A binder for this site on a bacterial DUF6504 domain-containing protein faced a mixed chemical problem. The surface offered a β-strand with backbone groups available for hydrogen bonding, exposed tryptophans and other greasy side chains, and charges of both signs. Covering the nonpolar parts meant also accommodating the polar groups between them.

Target sequence: MTRLWTAGQEIRVQRDAHGKLLKFTWQGRTHPIQKVRQRWQVDADWWSEEGRVFREYFAVTTTDGLLCVLYFDFLDEQWYIAKCYD

Starting minibinder, 75 residues: GKAKMYVEIFEFEDDDGEPEVIIIMTIPKDVNIELFDDRDEMIEFLQKLAGKSVEEVKEILKKFGEKYNIEIEIN

Backbone model:
């Protein structure tokens, strides 16, 4: 039973040379990141290897007024947006 | 033993003097099987931590551990 927001939408994230998140592009729009408010890394094992959750989540604010949850999936090495608050 | 989950919480000040929180969670297989009916339920729990302060996260984890009789080790 899969919910749309738990599946995440693939995004592109730009970082500086030190690894700081600069901006992300979602649905054809680029959102400059103002601040990373929270980071959490999860390594949650599952009874199958395909079920493992190994991600780093970032709660960020943007200069255009969004609060978003992004994550990097270590298993497929892609960035996703999980949720965006108005 | 009891089922046990591991959490590390680090609190820093960024360059602007504002708090930045880093949380590292390790959830062993035997804990996940006891807690969640499916993977989507686990993911929903993990994402509910978004935007919470350190105090809020600790309170959520404490209540969670009490409800499910799980030891939460926070270092």
């Amino acid at each position: 039973m899969t919910r749309l927001w738990t599946a995440g939408q693939e995004i592109r994230v730009q970082r500086d040379a030190h690894g700081k998140l600069l901006k992300f592009t979602w649905q054809g729009r680029t959102h400059p990141i103002q601040k990373v408010r929270q980071r959490w890394q999860v390594d949650a094992d599952w009874w199958s290897e395909e079920g493992r959750v190994f991600r780093e989540y970032f709660a960020v604010t943007t200069t255009d007024g969004l609060l978003c949850v992004l994550y990097f999936d270590f298993l497929d090495e892609q960035w996703y947006i999980a949720k965006c608050y108005d | 033993g009891k089922a046990k989950m591991y959490v590390e919480i680090f609190e820093f000040e960024d360059d602007d003097g504002e708090p930045e929180v880093i949380i590292i969670m390790t959830i062993p297989k035997d804990v996940n099987i006891e807690l969640f009916d499916d993977r989507d339920e686990m993911i929903e729990f993990l994402q509910k931590l978004a935007g919470k302060s350190v105090e809020e996260v600790k309170e959520i984890l404490k209540k969670f551990g009490e409800k499910y009789n799980i030891e939460i080790e926070i270092n």

In the starting model, the binder's second strand paired with the target from Arg39 to Asp45. Its first helix met the target's Trp46 and Trp47, while its second helix and the following loop lay across the neighbouring sheet. All structures and changes in binding described here were computed, and none was measured. Each trial made replacements in the incumbent, the best design up to that point.

## Trial 1

With M25K and I27K, predicted affinity fell sharply. The binder's Met25 and Ile27 had formed backbone hydrogen bonds along the target's Gln41, Asp43 and Asp45, while their side chains rested on its Val42 and Ala44. The variant could not be placed reliably. Lysine can make the same backbone bonds, so the likelier trouble was putting charges on a nonpolar patch.

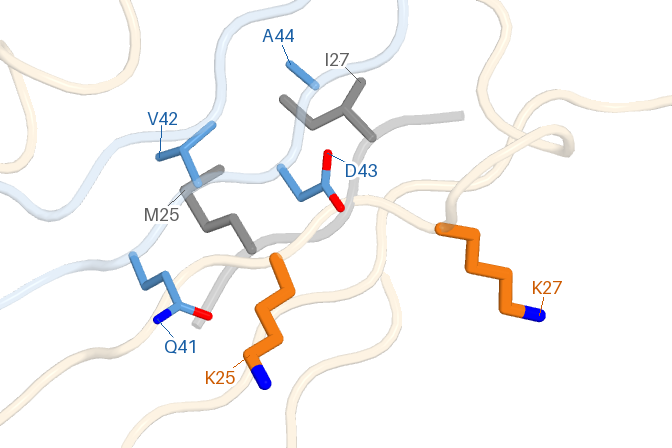
M25K and I27K, laid onto the earlier pose near the target's Gln41 to Ala44, with old side chains gray, new ones orange and target residues blue. Each close-up shows one of several predicted models, with close polar atoms joined by dashes; the discussion ignores those that don't recur across predictions.

## Trial 2

I24N and R39K raised predicted affinity and became part of the incumbent. Binder position 24 only grazed the target's Gln41, before and after. In the second helix, Lys39 kept the arginine's contacts with the target's Trp46 and Gly51, added Trp5 and a hydrogen bond to the Glu50 backbone, and no longer sat close to the like charge of Arg55. The binder's Ile43 also reached Trp5, although Gln47 lost its hydrogen bond to the target's Tyr57. Lysine may have fitted better, but its contribution was not isolated.

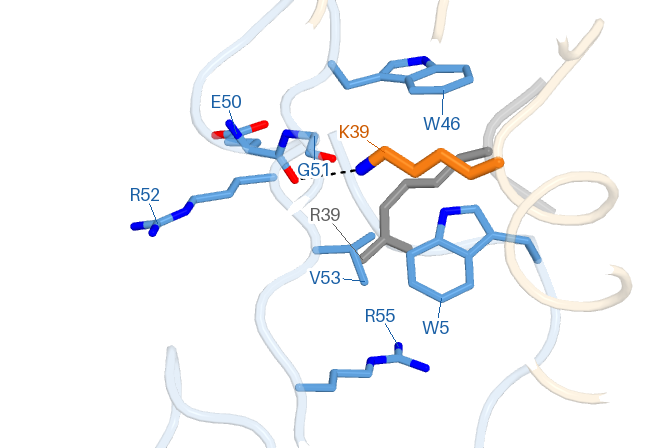
R39K among the target's Trp5, Trp46, Glu50, Gly51 and Arg55.

## Trial 3

D14S, K39V and L46K brought a large fall in predicted affinity, and no dependable pose emerged. The binder's Asp14 had formed a salt bridge with the target's Lys35, Lys39 had hydrogen-bonded to the Glu50–Gly51 backbone, and Leu46 had covered Val42. Serine lacks the charge, valine cannot donate a side-chain hydrogen bond, and lysine suits a greasy contact poorly. Any of these could have mattered.

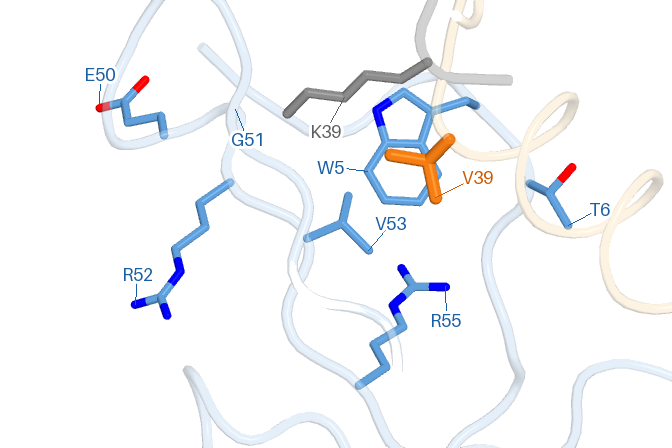
K39V, laid onto the earlier pose near the target's Trp5, Glu50 and Gly51.

## Trial 4

Predicted affinity dropped steeply with D40F and I43V, both in the second helix. The binder's Asp40 had hydrogen-bonded to the backbone of the target's Thr6, and Ile43 had lain against Trp5 and Val53. The variant's placement was uncertain, but phenylalanine could not have supplied that bond, and valine offered less nonpolar surface.

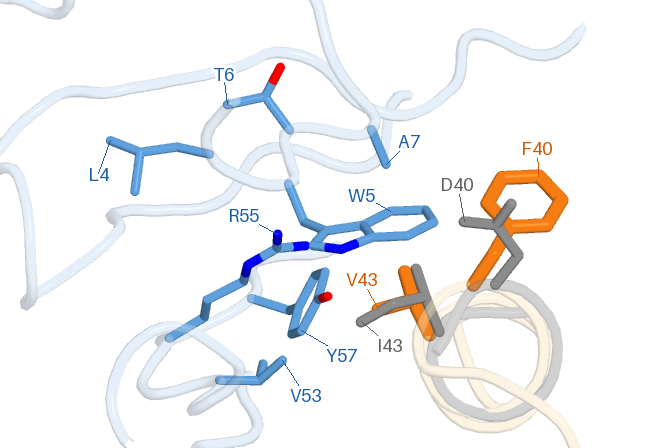
I43V and D40F near the target's Trp5, Thr6 and Val53.

## Trial 5

I22T and M42L lowered predicted affinity. The binder's Thr22 made more contact with the target's Arg39 than isoleucine had. However, Leu42 retained only the target's Val53, where methionine had also reached Ala44 and Trp46, and the binder's Lys39 slipped off both Trp5 and Trp46. The shorter, branched leucine perhaps spanned this patch less well.

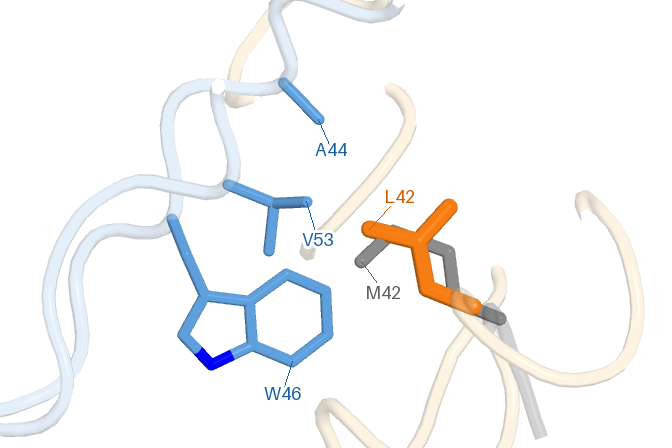
M42L beside the target's Ala44, Trp46 and Val53.

## Trial 6

Under D14G and E18S, predicted affinity fell. The binder's Asp14 and Glu18 had each formed a salt bridge with the target's Lys35. Gly14 made no lasting contact and Ser18 merely brushed the lysine. Removing both negative partners was a plausible cause, though glycine may also have loosened the first strand.

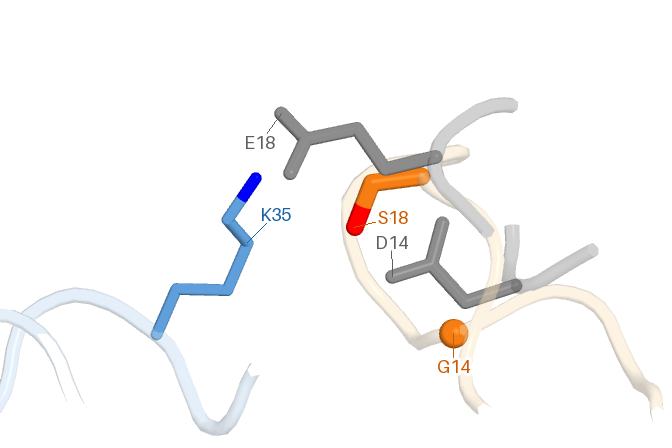
E18S and D14G near the target's Lys35.

## Trial 7

T26N, K29P and L49R sent predicted affinity far down, leaving no trustworthy pose. The binder's Thr26 had scarcely met the target's Asp43, but Lys29 had lain along Asp45, Trp46 and Trp47, and Leu49 against Trp40. Proline could have distorted the first helix, while arginine put a charge in place of a nonpolar contact.

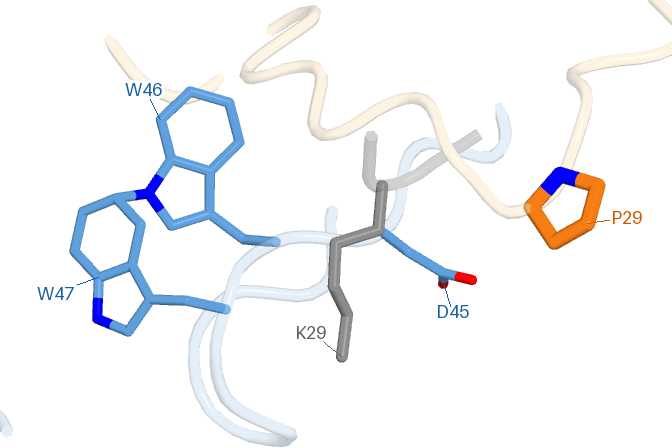
K29P, laid onto the earlier pose beside the target's Asp45, Trp46 and Trp47.

## Trial 8

The pair K29W and G51L reduced predicted affinity. The binder's Trp29 still touched the target's Asp45 and Trp46, but lost Trp47 and the lysine's hydrogen bond to the Trp46 backbone. In the binder's loop, Leu51 reached the target's Leu67, Val69 and Tyr85, but lacked glycine's backbone hydrogen bond to Gln38. The added greasy contact apparently did not repay these losses.

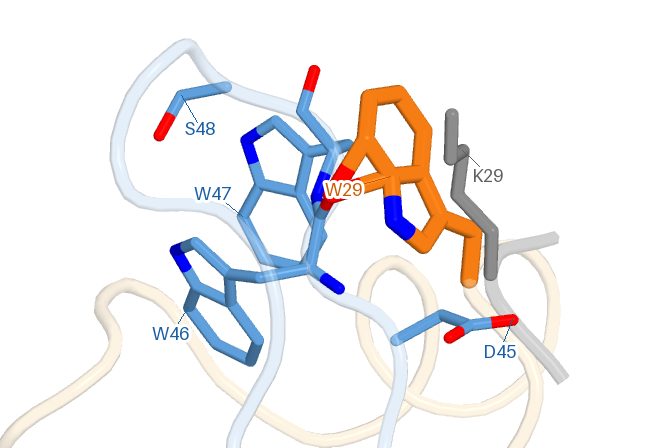
K29W beside the target's Asp45, Trp46 and Trp47.

## Trial 9

Predicted affinity declined with K29A and D40E. Like tryptophan before it, the binder's Ala29 kept the target's Asp45 and Trp46 but missed Trp47, suggesting that a long, flexible side chain was needed to reach it. The binder's Glu40, one carbon longer than aspartate, lost the hydrogen bond to the target's Thr6 backbone.

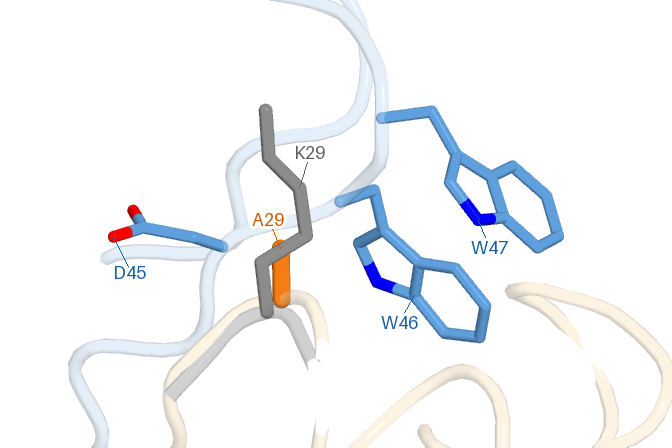
K29A beside the target's Asp45, Trp46 and Trp47.

## Trial 10

N24Y and A50G led to a fall in predicted affinity. The binder's Tyr24 gained contact with the target's Gln41, but Gly50 hardly reached Trp40, against which the alanine methyl had rested. Losing that small nonpolar contact, or making the loop more flexible, may have outweighed the gain.

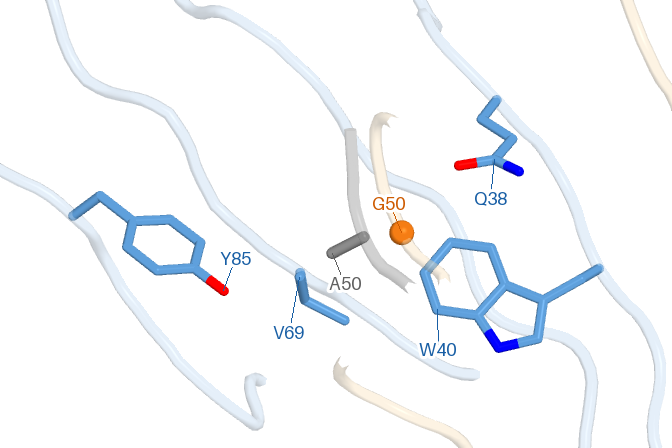
A50G near the target's Gln38 and Trp40.

## Trial 11

A large drop in predicted affinity followed N24H, Q47W and K52Q, and the model gave no credible placement. Binder positions 24 and 52 had been peripheral, lightly touching the target's Gln41 and Gln38, whereas Gln47 had pressed against its Tyr57. Tryptophan may have been too bulky there, though this was not tested separately.

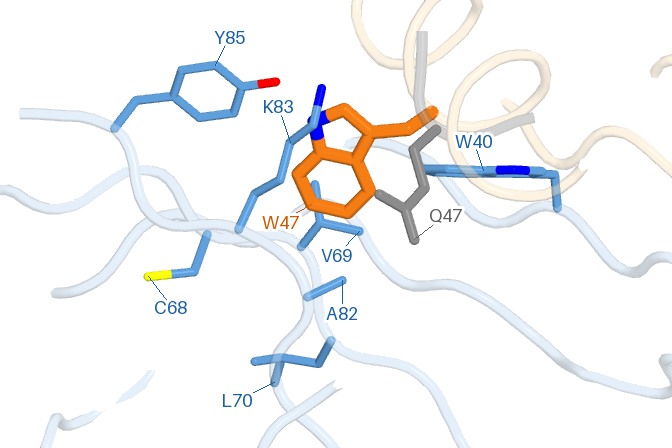
Q47W, laid onto the earlier pose near the target's Trp40, Val69, Ala82 and Lys83.

## Trial 12

With E18Y and K29V, predicted affinity fell heavily and the pose became unreliable. Tyrosine could not reproduce the salt bridge from the binder's Glu18 to the target's Lys35. Valine, short and poorly suited to helices, seemed unlikely to follow lysine's path along the target's Asp45, Trp46 and Trp47.

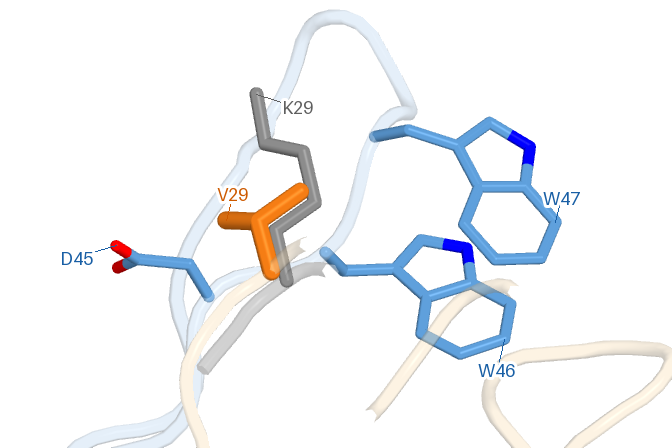
K29V near the target's Asp45, Trp46 and Trp47.

## Trial 13

F36R and D38N cut predicted affinity sharply. These binder loop positions had only skimmed the target's Trp46, and neither new residue held a contact. The larger change lay elsewhere: the binder's Ile23 and Met25 lost backbone hydrogen bonds to the target's Gln41, and Met25 also to Asp43. The loop may have supported the fold that positioned this strand.

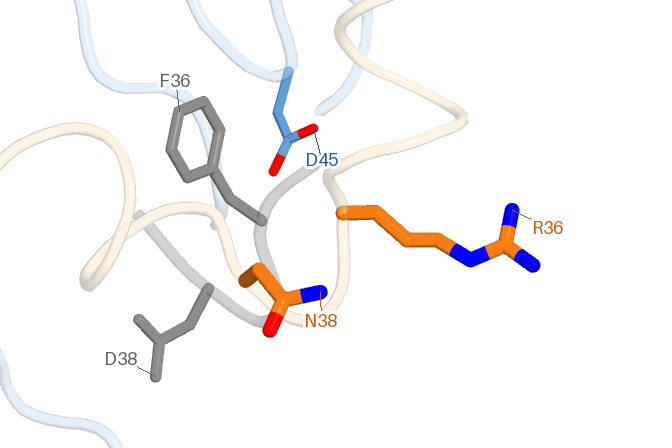
F36R and D38N near the target's Asp45, with the old binder laid onto the new pose.

## Trial 14

Predicted affinity fell a long way with G51A and K52H. The binder's Ala51 just grazed the target's Val69 and Tyr85, and both it and Leu49 lost backbone hydrogen bonds to Gln38. The binder's His52 made one instead, and its Gln47 and Ala50 found the target's Ala82 and Tyr57. The loop seemed to have shifted, though the contacts did not fully explain so large a fall.

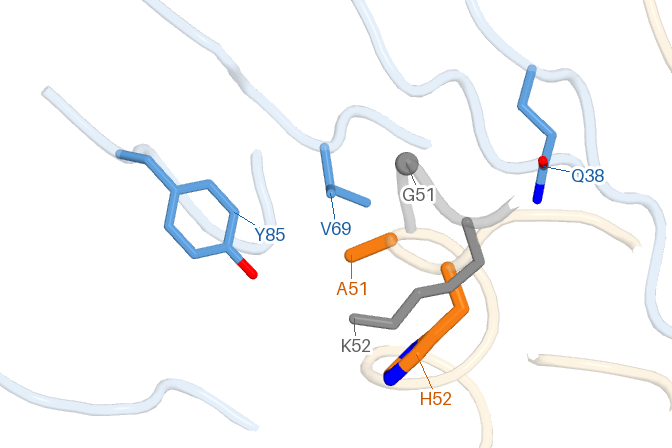
G51A and K52H near the target's Gln38, Val69 and Tyr85.

## Trial 15

K39A and L49F lowered predicted affinity. The binder's Ala39 still touched the target's Trp5 and Trp46 but could not hydrogen-bond to the Glu50–Gly51 backbone. Despite its size, the binder's Phe49 lost leucine's contact with the target's Trp40 and the backbone bond to Gln38. Either loss could have contributed.

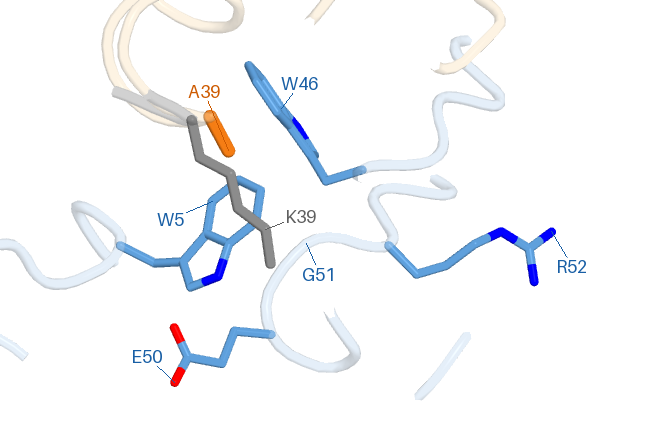
K39A near the target's Trp5, Trp46, Glu50 and Gly51.

## Trial 16

I22Q, I23T and D38Y produced a steep fall in predicted affinity, with no convincing pose. Binder positions 22 and 38 had made little contact. Ile23, however, had paired its backbone with the target's Arg39 and Gln41 and set its side chain on Trp40. Smaller, polar threonine probably covered that ring poorly, although the loop replacement was also a suspect.

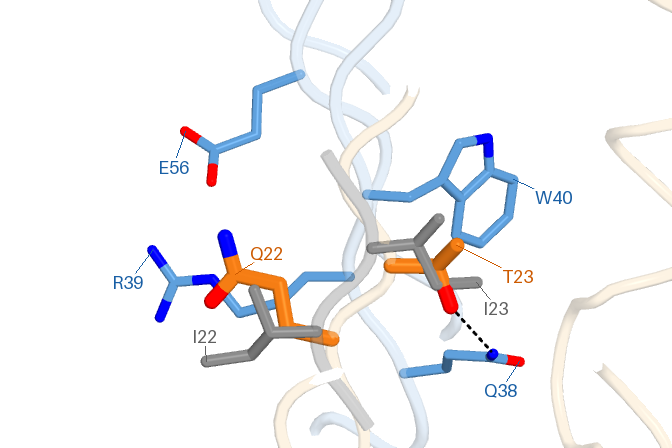
I23T and I22Q near the target's Gln38, Arg39 and Trp40.

## Trial 17

Predicted affinity rose with I22N, I23M and Q47L, and all three were carried forward. The binder's Asn22 stayed marginal, and Met23 preserved both the strand pairing and the contact with the target's Trp40. Where glutamine had touched only the target's Tyr57, Leu47 also reached Leu4 and Ala82, and its backbone hydrogen-bonded to Lys83. A medium-sized aliphatic residue seemed to suit this nonpolar patch, though the credit could not be divided.

The binder's Val21 also extended the pairing to the target's Arg37. Contacts from binder positions 39 and 43 to the target's Trp5 vanished, as in several earlier trials, so their loss alone was a poor guide to outcome.

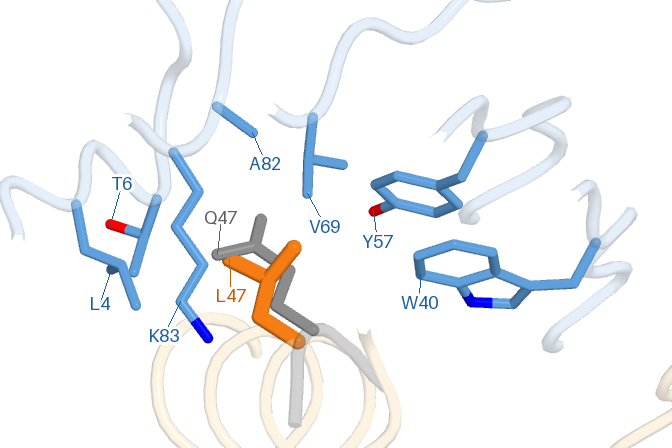
Q47L among the target's Leu4, Tyr57, Ala82 and Lys83.

## Trial 18

K29R and G51N raised predicted affinity, giving a new incumbent. The binder's Arg29 kept the contacts with the target's Asp45, Trp46 and Trp47. Its Asn51 retained the backbone bond to the target's Gln38, which leucine and alanine had lost, added hydrogen bonds to Arg37 and Tyr85, and leaned on the tyrosine. Asparagine often tolerates backbone angles typical of glycine, so it may have preserved the loop while adding polar contacts, although it was not tested alone. Elsewhere, the binder's Ile33 gained the target's Trp46 as Met42 lost it, and Met25 left the target's Val42.

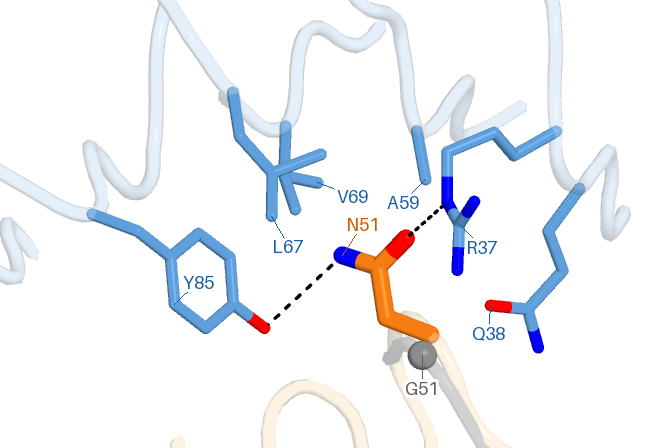
G51N among the target's Arg37, Gln38 and Tyr85.

## What the target asked of a binder

The best design overall carried I22N, I23M, I24N, K29R, R39K, Q47L and G51N. Its interface was modelled with confidence, and its predicted affinity was far above that of the start.

Final sequence: GKAKMYVEIFEFEDDDGEPEVNMNMTIPRDVNIELFDDKDEMIEFLLKLANKSVEEVKEILKKFGEKYNIEIEIN

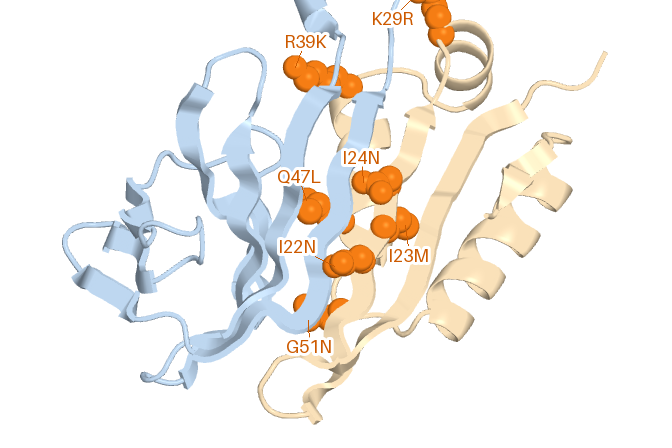
The final complex, with the target pale blue, the binder pale orange and side chains that differ from the start as orange spheres.

The predictions favored an intact strand pairing, from binder positions 21, 23, 25 and 27 to the target's Arg37 through Asp45. Nonpolar side chains suited the inward-facing binder positions: methionine at 23 and alanine at 50 on the target's Trp40, isoleucine at 27 and methionine at 42 on Ala44, leucine at 46 on Val42, and leucine at 47 among Leu4, Tyr57 and Ala82.

Around this core, they favored acids at binder positions 14 and 18 near the target's Lys35, and a long basic residue at 29 reaching Trp47. Hydrogen bonds came from the binder's Lys39 to the target's Glu50 backbone, although that lysine ended up near Arg55 again, from Asp40 to Thr6, and from Asn51 to Arg37, Gln38 and Tyr85.

Since replacements always came in groups, the warnings remained inferences. The predictions argued against charges on the nonpolar faces, short or rigid residues at binder position 29, large aromatics at 47 and 49, and loop changes that disturbed the strand pairing or the hydrogen bonds to the target's Gln38.